# Editing a nanobody against a LysR family regulator

The surface covered by this nanobody is a mostly helical face of a LysR family transcriptional regulator from Spirochaetales, where nonpolar side chains lie among charged ones. All structures and outcomes here come from a prediction model and may not reflect real binding.

The target, possibly one domain of the full protein: MDLDHRFGVRFTLKGSCGPFFGPGVVRLLCHIRSGLSLNKAAREMRMAYSKAWRIVKEAEKEFGFPLLESSIGGRDGGGSRLTSRGESVLDAYLLIEHQLLETAQRLYDQQLEPLLNPPK

The starting nanobody: EVQLVESGGGTVQPGGSLRLSCEVSGTNIIVFRMGWDRQAPGKQRELVATIEGYRIEIYADSVKGRFAISRDKDKNTVYLEMNNLKPEDTAVYYCDVRGYSRRAGEIGPSWGQGTQVTVSS

Computed backbone of the complex, before any changes:
Amino acid sequence: MDLDHRFGVRFTLKGSCGPFFGPGVVRLLCHIRSGLSLNKAAREMRMAYSKAWRIVKEAEKEFGFPLLESSIGGRDGGGSRLTSRGESVLDAYLLIEHQLLETAQRLYDQQLEPLLNPPK
Amino acid sequence: EVQLVESGGGTVQPGGSLRLSCEVSGTNIIVFRMGWDRQAPGKQRELVATIEGYRIEIYADSVKGRFAISRDKDKNTVYLEMNNLKPEDTAVYYCDVRGYSRRAGEIGPSWGQGTQVTVSS
Repeated sequence: MDLDHRFGVRFTLKGSCGPFFGPGVVRLLCHIRSGLSLNKAAREMRMAYSKAWRIVKEAEKEFGFPLLESSIGGRDGGGSRLTSRGESVLDAYLLIEHQLLETAQRLYDQQLEPLLNPPK
Repeated sequence: EVQLVESGGGTVQPGGSLRLSCEVSGTNIIVFRMGWDRQAPGKQRELVATIEGYRIEIYADSVKGRFAISRDKDKNTVYLEMNNLKPEDTAVYYCDVRGYSRRAGEIGPSWGQGTQVTVSS
């Protein structure tokens, strides 16, 4: 299935100094949840490891709790997995995003699409 | 309650193709993660592919470039296009989902009964 929307929706949590939790860090965390180390997840996103580390730490600072924890015996000396609270905020984000997209699609179809493609 | 129906499995020769589908049904459920696991005889269940959130597609290294996951925008149906199949792809393929319903709260992880894929010469 192709989710080719004629619009996009970006859901981003804002903290004291601006955005801190949105599509980028969420994608990174999804890769880690699937079993990748932080380093490999960053590589999948074509992101420098240092940047991946910083955006996770910034999100942890804003939430006030860890999103990642070390796994013992990681191959690159520091495997990671999501904390229980990390899993919870990731799931909540994905649920909110899904509902926003469904609602936006419905409203677009009802209120904007007819103006762009009027019936004749 | 979530109900899962997988289909599309079968027997093919190496290099062949199959398309798996999984229809997820339930009243008032929002499915925010849909994917596929597989389990070969004597091996642990492993992730094959999943879609999370807005178009986040994740693939196991062993299937990248050969498999494509997609989701039907009009229903909770997920597909797995499997191309250039190899004997090591032989396994039971399970659809898995994670969702939410207002009545039951968090749903999943839930798995279907599985569909057999066999790649043999």

Numbering is sequential along each chain and follows no antibody scheme. At the start, the binder's CDR1 lies against the target helix bearing Asp91, Leu94, Leu95 and His98. CDR2 reaches from that helix to another bearing Arg27, Cys30 and Arg33, while CDR3 sits beside target Asp91 and Leu95. Each design is made from, and compared with, the best design so far.

Design 1. The predicted interaction between the target and the Val31Ile + Tyr100Ala variant benefits. In CDR1, Ile31 only grazes target His98, as valine did. In CDR3, Ala100 still rests against target Leu95 despite losing the ring. These contacts do not explain the gain, and neither edit can be credited alone. Both are carried forward.

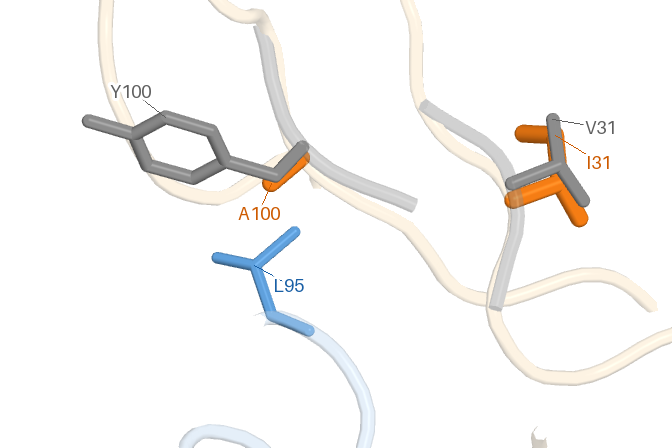
Val31Ile and Tyr100Ala with target Leu95, showing old side chains in gray, new ones in orange and target residues in blue. The close-ups each come from a single predicted structure, whose polar contacts are dashed; the text goes by what most predictions agree on, which may be fewer bonds.

Design 2. With Glu52Tyr + Gly53Trp applied, predicted binding is greatly reduced. Glu52 in CDR2 had lain against target Cys30 and formed a salt bridge with target Arg33, while Gly53 skimmed target Leu94 and Glu97. The variant has no reliable placement on the target. Plausibly, removing the charge and adding two large rings is more than this close approach tolerates. Both edits are dropped.

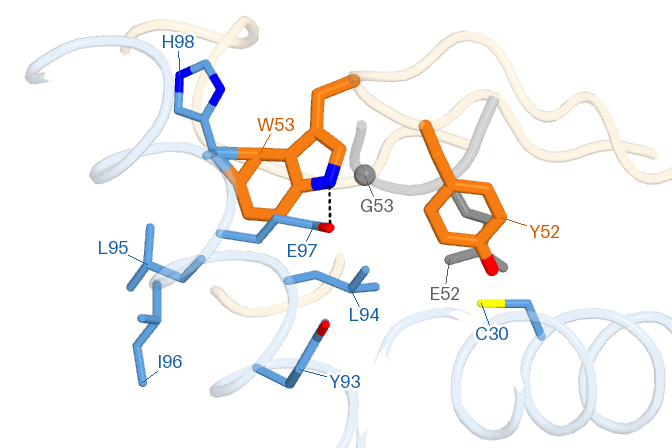
Glu52Tyr and Gly53Trp near target Cys30, Leu94 and Glu97.

Design 3. The Phe32Tyr + Gly53Ala change seems to hurt predicted binding. Phe32 in CDR1 had nestled against target Asp91, Leu94 and Leu95. The binder now sits differently: Tyr32 keeps only Leu94, hydrogen bonding to its backbone, and Ala53 also presses on Leu94. The new hydrogen bond apparently does not repay the lost packing, though either edit could have moved the binder. Neither is kept.

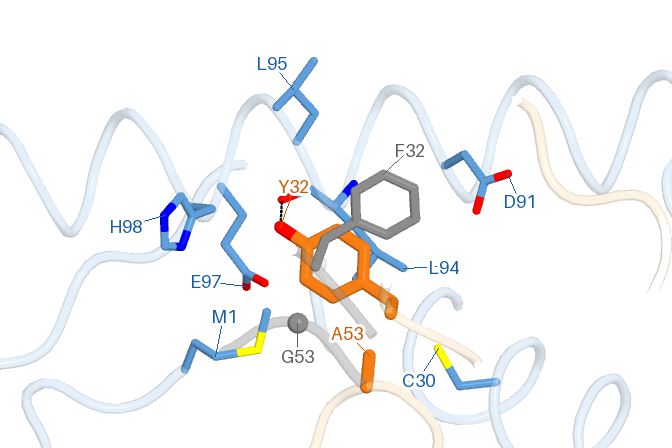
Phe32Tyr and Gly53Ala among target Asp91, Leu94, Leu95 and Glu97.

Design 4. The modelled interaction suffers in the Ile30Leu + Arg98His variant. In CDR1, Leu30 retains isoleucine's contacts with target Leu95 and Gln99 but misses target His98. In CDR3, the shorter, mostly neutral histidine barely reaches target Asp91, with which arginine had formed a salt bridge. Binder Tyr54 also loses touch with target Met1. Any of these losses could contribute, and the edits are discarded.

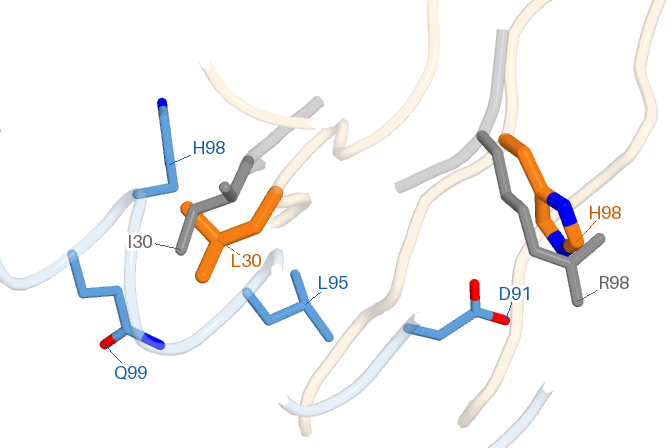
Ile30Leu and Arg98His beside target Asp91, Leu95, His98 and Gln99.

Design 5. With Glu52Asp + Tyr54Leu applied, binding is expected to be much weaker. No dependable bound arrangement emerges. Aspartate keeps the charge of Glu52 but is one carbon shorter, so it may fall short of target Arg33. Leucine meanwhile replaces a CDR2 ring that had touched target Met1 and Leu101. The effects cannot be separated, and neither edit stays.

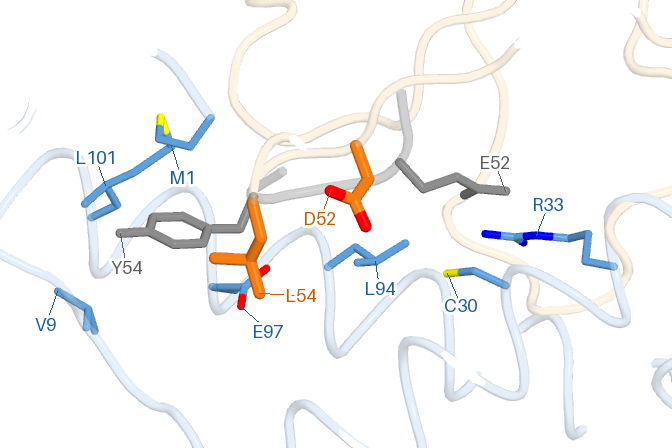
Glu52Asp and Tyr54Leu laid onto the earlier design's pose, near target Met1, Cys30, Arg33 and Leu101.

Design 6. The Tyr54Pro + Ala100Tyr + Pro109His change appears to help in the prediction. Pro54 gives up target Met1 but fits against Glu97, His98 and Leu101, and its compact ring may also steady CDR2. The restored Tyr100 lies on target Leu95, while position 109 makes no lasting contact before or after. Elsewhere in CDR3, Arg98 gains a salt bridge with target Glu87, and Ile107 meets target Asp91. All three edits enter the best design so far, their separate contributions unknown.

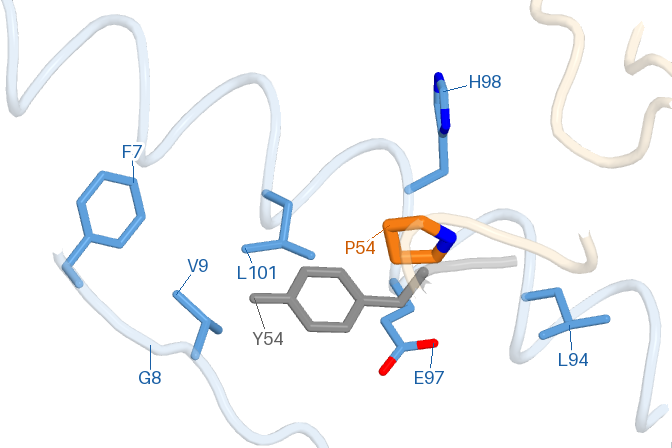
Tyr54Pro beside target Glu97, His98 and Leu101.

Design 7. The computed interaction between the target and the Ile30Asn + Arg98His + Arg102Glu variant is essentially unaffected. Asn30 trades isoleucine's packing for a hydrogen bond to target His98. Binder position 98 loses its salt bridges to target Glu87 and Asp91, and position 102 loses a faint touch on target Gln99. However, the binder's own Arg33 now pairs with Asp91, which may compensate. The edits are not adopted.

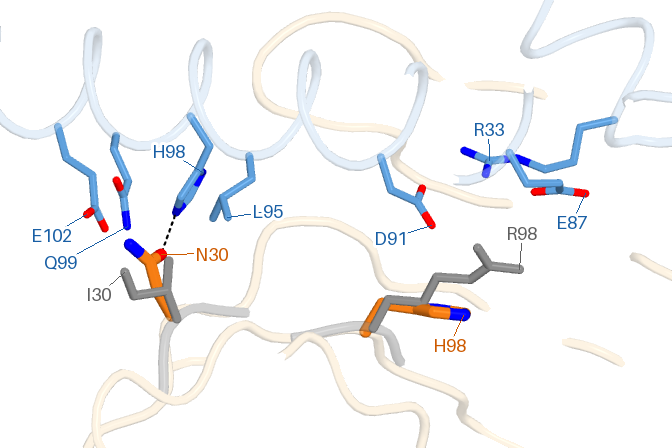
Ile30Asn and Arg98His near target Glu87, Asp91, Leu95 and His98.

Design 8. With Arg55Asp + Ser101Asn applied, modelled binding is reduced. Arg55 in CDR2 had formed a salt bridge with target Glu97 and a hydrogen bond to the backbone of target Val9. Asp55 pairs with target Arg27 instead, and binder Phe32 and Pro54 both slip off target His98. Position 101 has no steady contact either way, so the charge reversal is the likelier cause. Both edits are dropped.

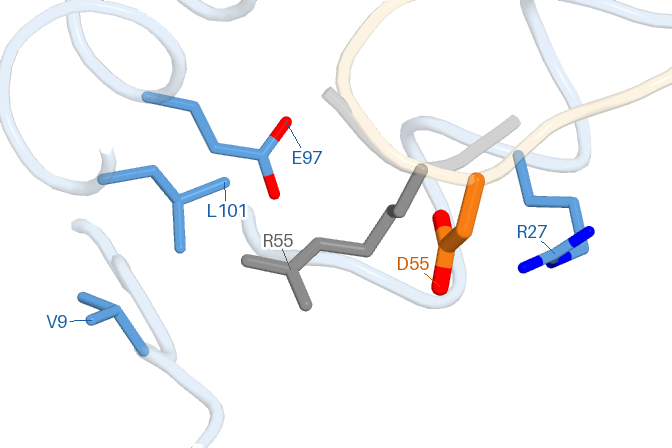
Arg55Asp with target Val9, Arg27 and Glu97.

Design 9. The Phe32Val + Arg98His change is predicted to hurt badly. Neither new side chain holds a steady contact, so the ring's packing on target Asp91, Leu94, Leu95 and His98 vanishes along with the arginine's salt bridges. The binder shifts, Ile30 and Tyr100 leave target Leu95, and binder Glu52 comes near the like-charged target Asp91. Since design 7 tolerated Arg98His, albeit with other partners, suspicion falls mainly on valine being too small. Neither edit is kept.

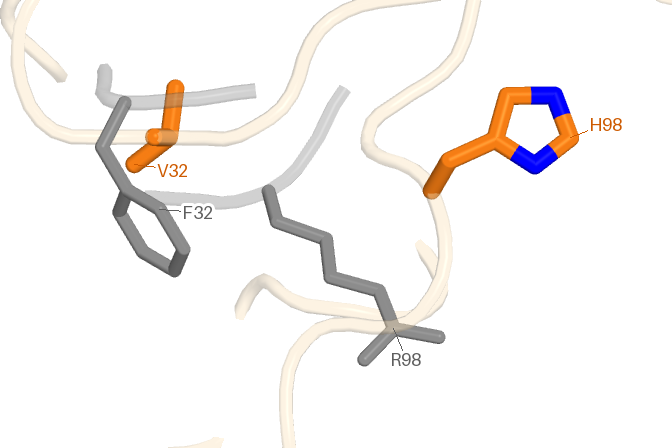
Phe32Val and Arg98His, with the old binder laid onto the new pose and no target residue close enough to draw.

Design 10. The interaction of the Arg33Ser + Glu57Ile variant with the target is expected to benefit. The binder's Arg33, in CDR1, had stood close to the target's Arg33, placing positive charges together. Ser33 removes that pairing and just brushes target Leu94. Binder Arg98 now leans on target Arg33 rather than Asp91, while keeping its salt bridge to Asp91. Position 57 in CDR2 makes no steady contact in either form. Relief of repulsion is a reasonable but unisolated explanation, and both edits are carried forward.

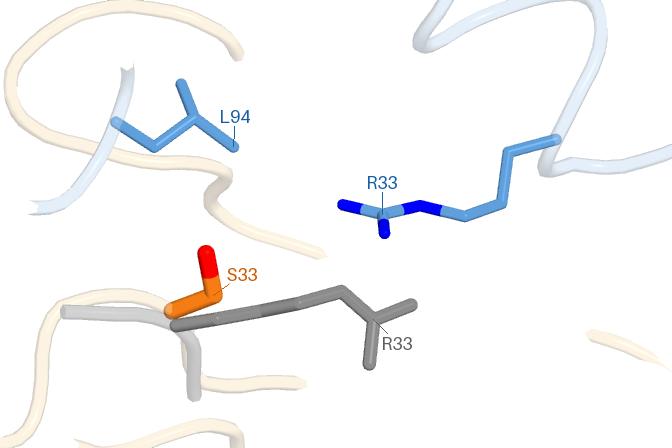
Arg33Ser next to target Arg33 and Leu94.

Design 11. With Phe32His + Ile58Phe applied, binding is presumably reduced. The smaller, more polar His32 keeps target Asp91, Leu94 and Leu95 but loses His98. In CDR2, Phe58 touches target Ser34 instead of Cys30 and His31. Binder Ile56 comes off target Arg27 and Cys30, while binder Arg55 leaves the Val9 backbone and approaches the like-charged Arg27. The bulkier Phe58 may be unseating this loop. The edits are discarded.

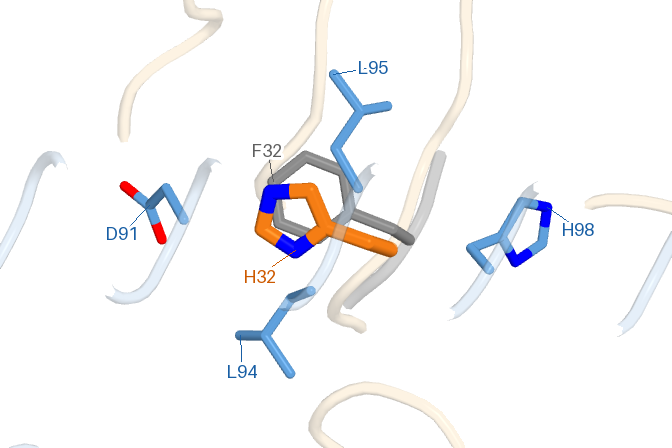
Phe32His against target Asp91, Leu94, Leu95 and His98.

Design 12. The Ile31Leu + Pro54Lys + Ile56Glu change seems to hurt predicted binding severely. The variant cannot be placed with confidence. Ile31 had been marginal, but Pro54 had rested on target Glu97 and Leu101, and Ile56 on target Val26, Arg27 and Cys30. Although opposite charges lie near both new CDR2 side chains, burying charged groups where nonpolar ones fitted is probably costly. None of the edits stays.

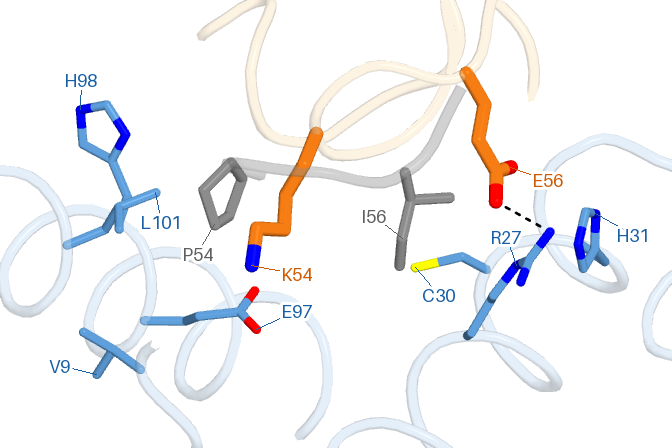
Pro54Lys and Ile56Glu near target Arg27, Cys30, Glu97 and Leu101.

Design 13. The predicted interaction suffers in the Arg55Pro + Tyr100Phe variant. Pro55 still touches target Glu97 but can provide neither the salt bridge nor the hydrogen bond to the target's Val9 backbone, and binder Pro54 loses Glu97. Phe100 sits on target Leu95 just as tyrosine did, which points toward position 55 as the cause. Both edits are dropped.

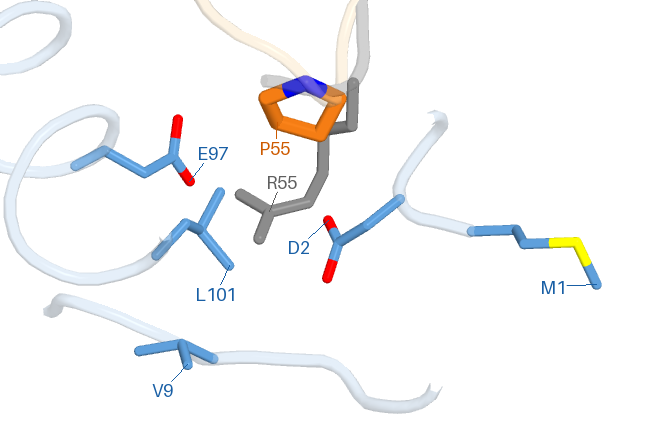
Arg55Pro near target Val9, Glu97 and Leu101.

Design 14. With Ile56Met + Arg98Tyr applied, computed binding is sharply reduced. No trustworthy pose is found. Methionine is nonpolar but longer and more flexible than isoleucine, and may fit poorly against target Val26, Arg27 and Cys30. Tyrosine cannot replace the arginine's salt bridge to target Asp91, and with binder Arg33 gone, the compensation suggested by design 7 is unavailable. Neither edit is kept.

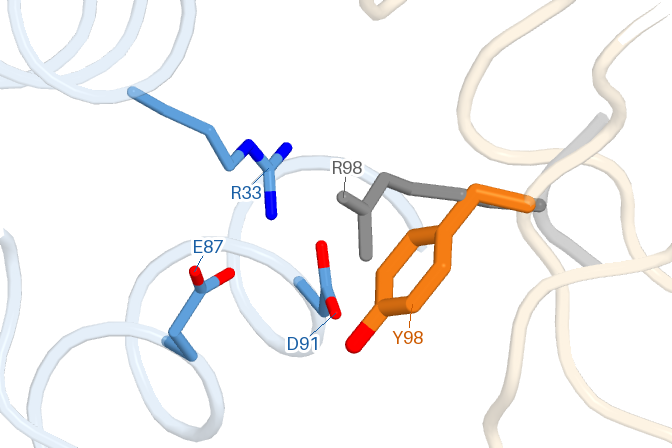
Arg98Tyr laid onto the earlier design's pose, near target Arg33, Glu87 and Asp91.

Design 15. The Pro54Tyr + Arg55Glu + Glu106Val change appears to hurt modelled binding. Tyr54 touches target Leu101 and makes a backbone hydrogen bond with Glu97, but Glu55 sets a negative charge beside Glu97, where arginine had supplied attraction. In CDR3, Val106 gains contact with target Asp91 while neighbouring Ile107 loses Asp91 and Leu95. The result fits designs 8 and 13, which also removed Arg55. The edits are discarded.

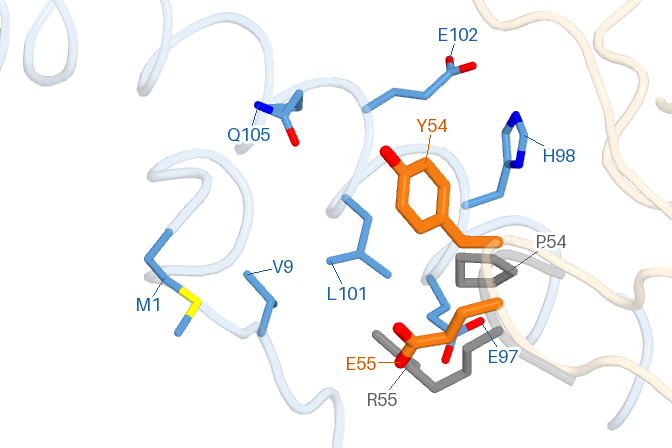
Pro54Tyr and Arg55Glu beside target Val9, Glu97 and Leu101.

The best design overall is design 10, which differs from the start by Val31Ile + Arg33Ser + Tyr54Pro + Glu57Ile + Pro109His. It is predicted to bind far better than the starting nanobody, with a confidently modelled interface.

Its sequence: EVQLVESGGGTVQPGGSLRLSCEVSGTNIIIFSMGWDRQAPGKQRELVATIEGPRIIIYADSVKGRFAISRDKDKNTVYLEMNNLKPEDTAVYYCDVRGYSRRAGEIGHSWGQGTQVTVSS

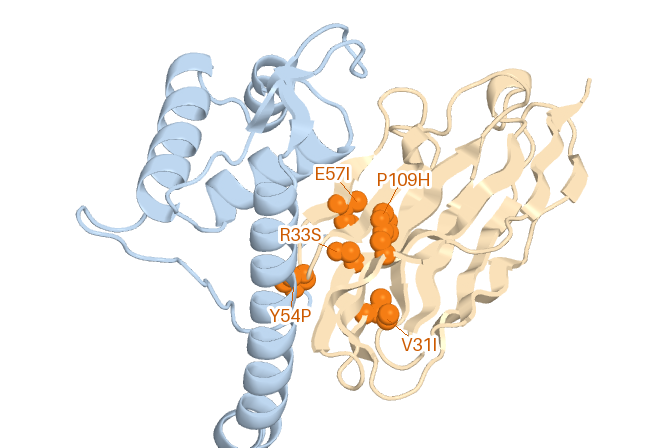
The final complex, with the target in pale blue, the binder in pale orange and side chains that differ from the start as orange spheres.

Because edits always came in groups, the preferences at individual positions remain inferences. The predictions favor nonpolar cover on both target helices. Binder Phe32, supported by Ile30, Tyr100 and Ile107, covers the patch around target Leu94 and Leu95. Binder Pro54 fits against target Leu101, and the branched Ile56 and Ile58 flank target Cys30. Positions 30 and 100 look more forgiving than 32 and 56, where every replacement came with a predicted loss.

Around this packing, the predictions favor matched charges: binder Glu52 for target Arg33, binder Arg55 for target Glu97 and the Val9 backbone, and binder Arg98 for target Asp91, particularly when binder position 33 is small and neutral. The framework adds salt bridges, never varied here, from Asp61, Lys64 and Lys73 to target Lys40, Glu44 and Asp4, respectively. The predictions argue against bulky rings at binder positions 52, 53 and 58, charges at 54 and 56, an acid or proline at 55, and anything that takes the phenyl ring away from position 32.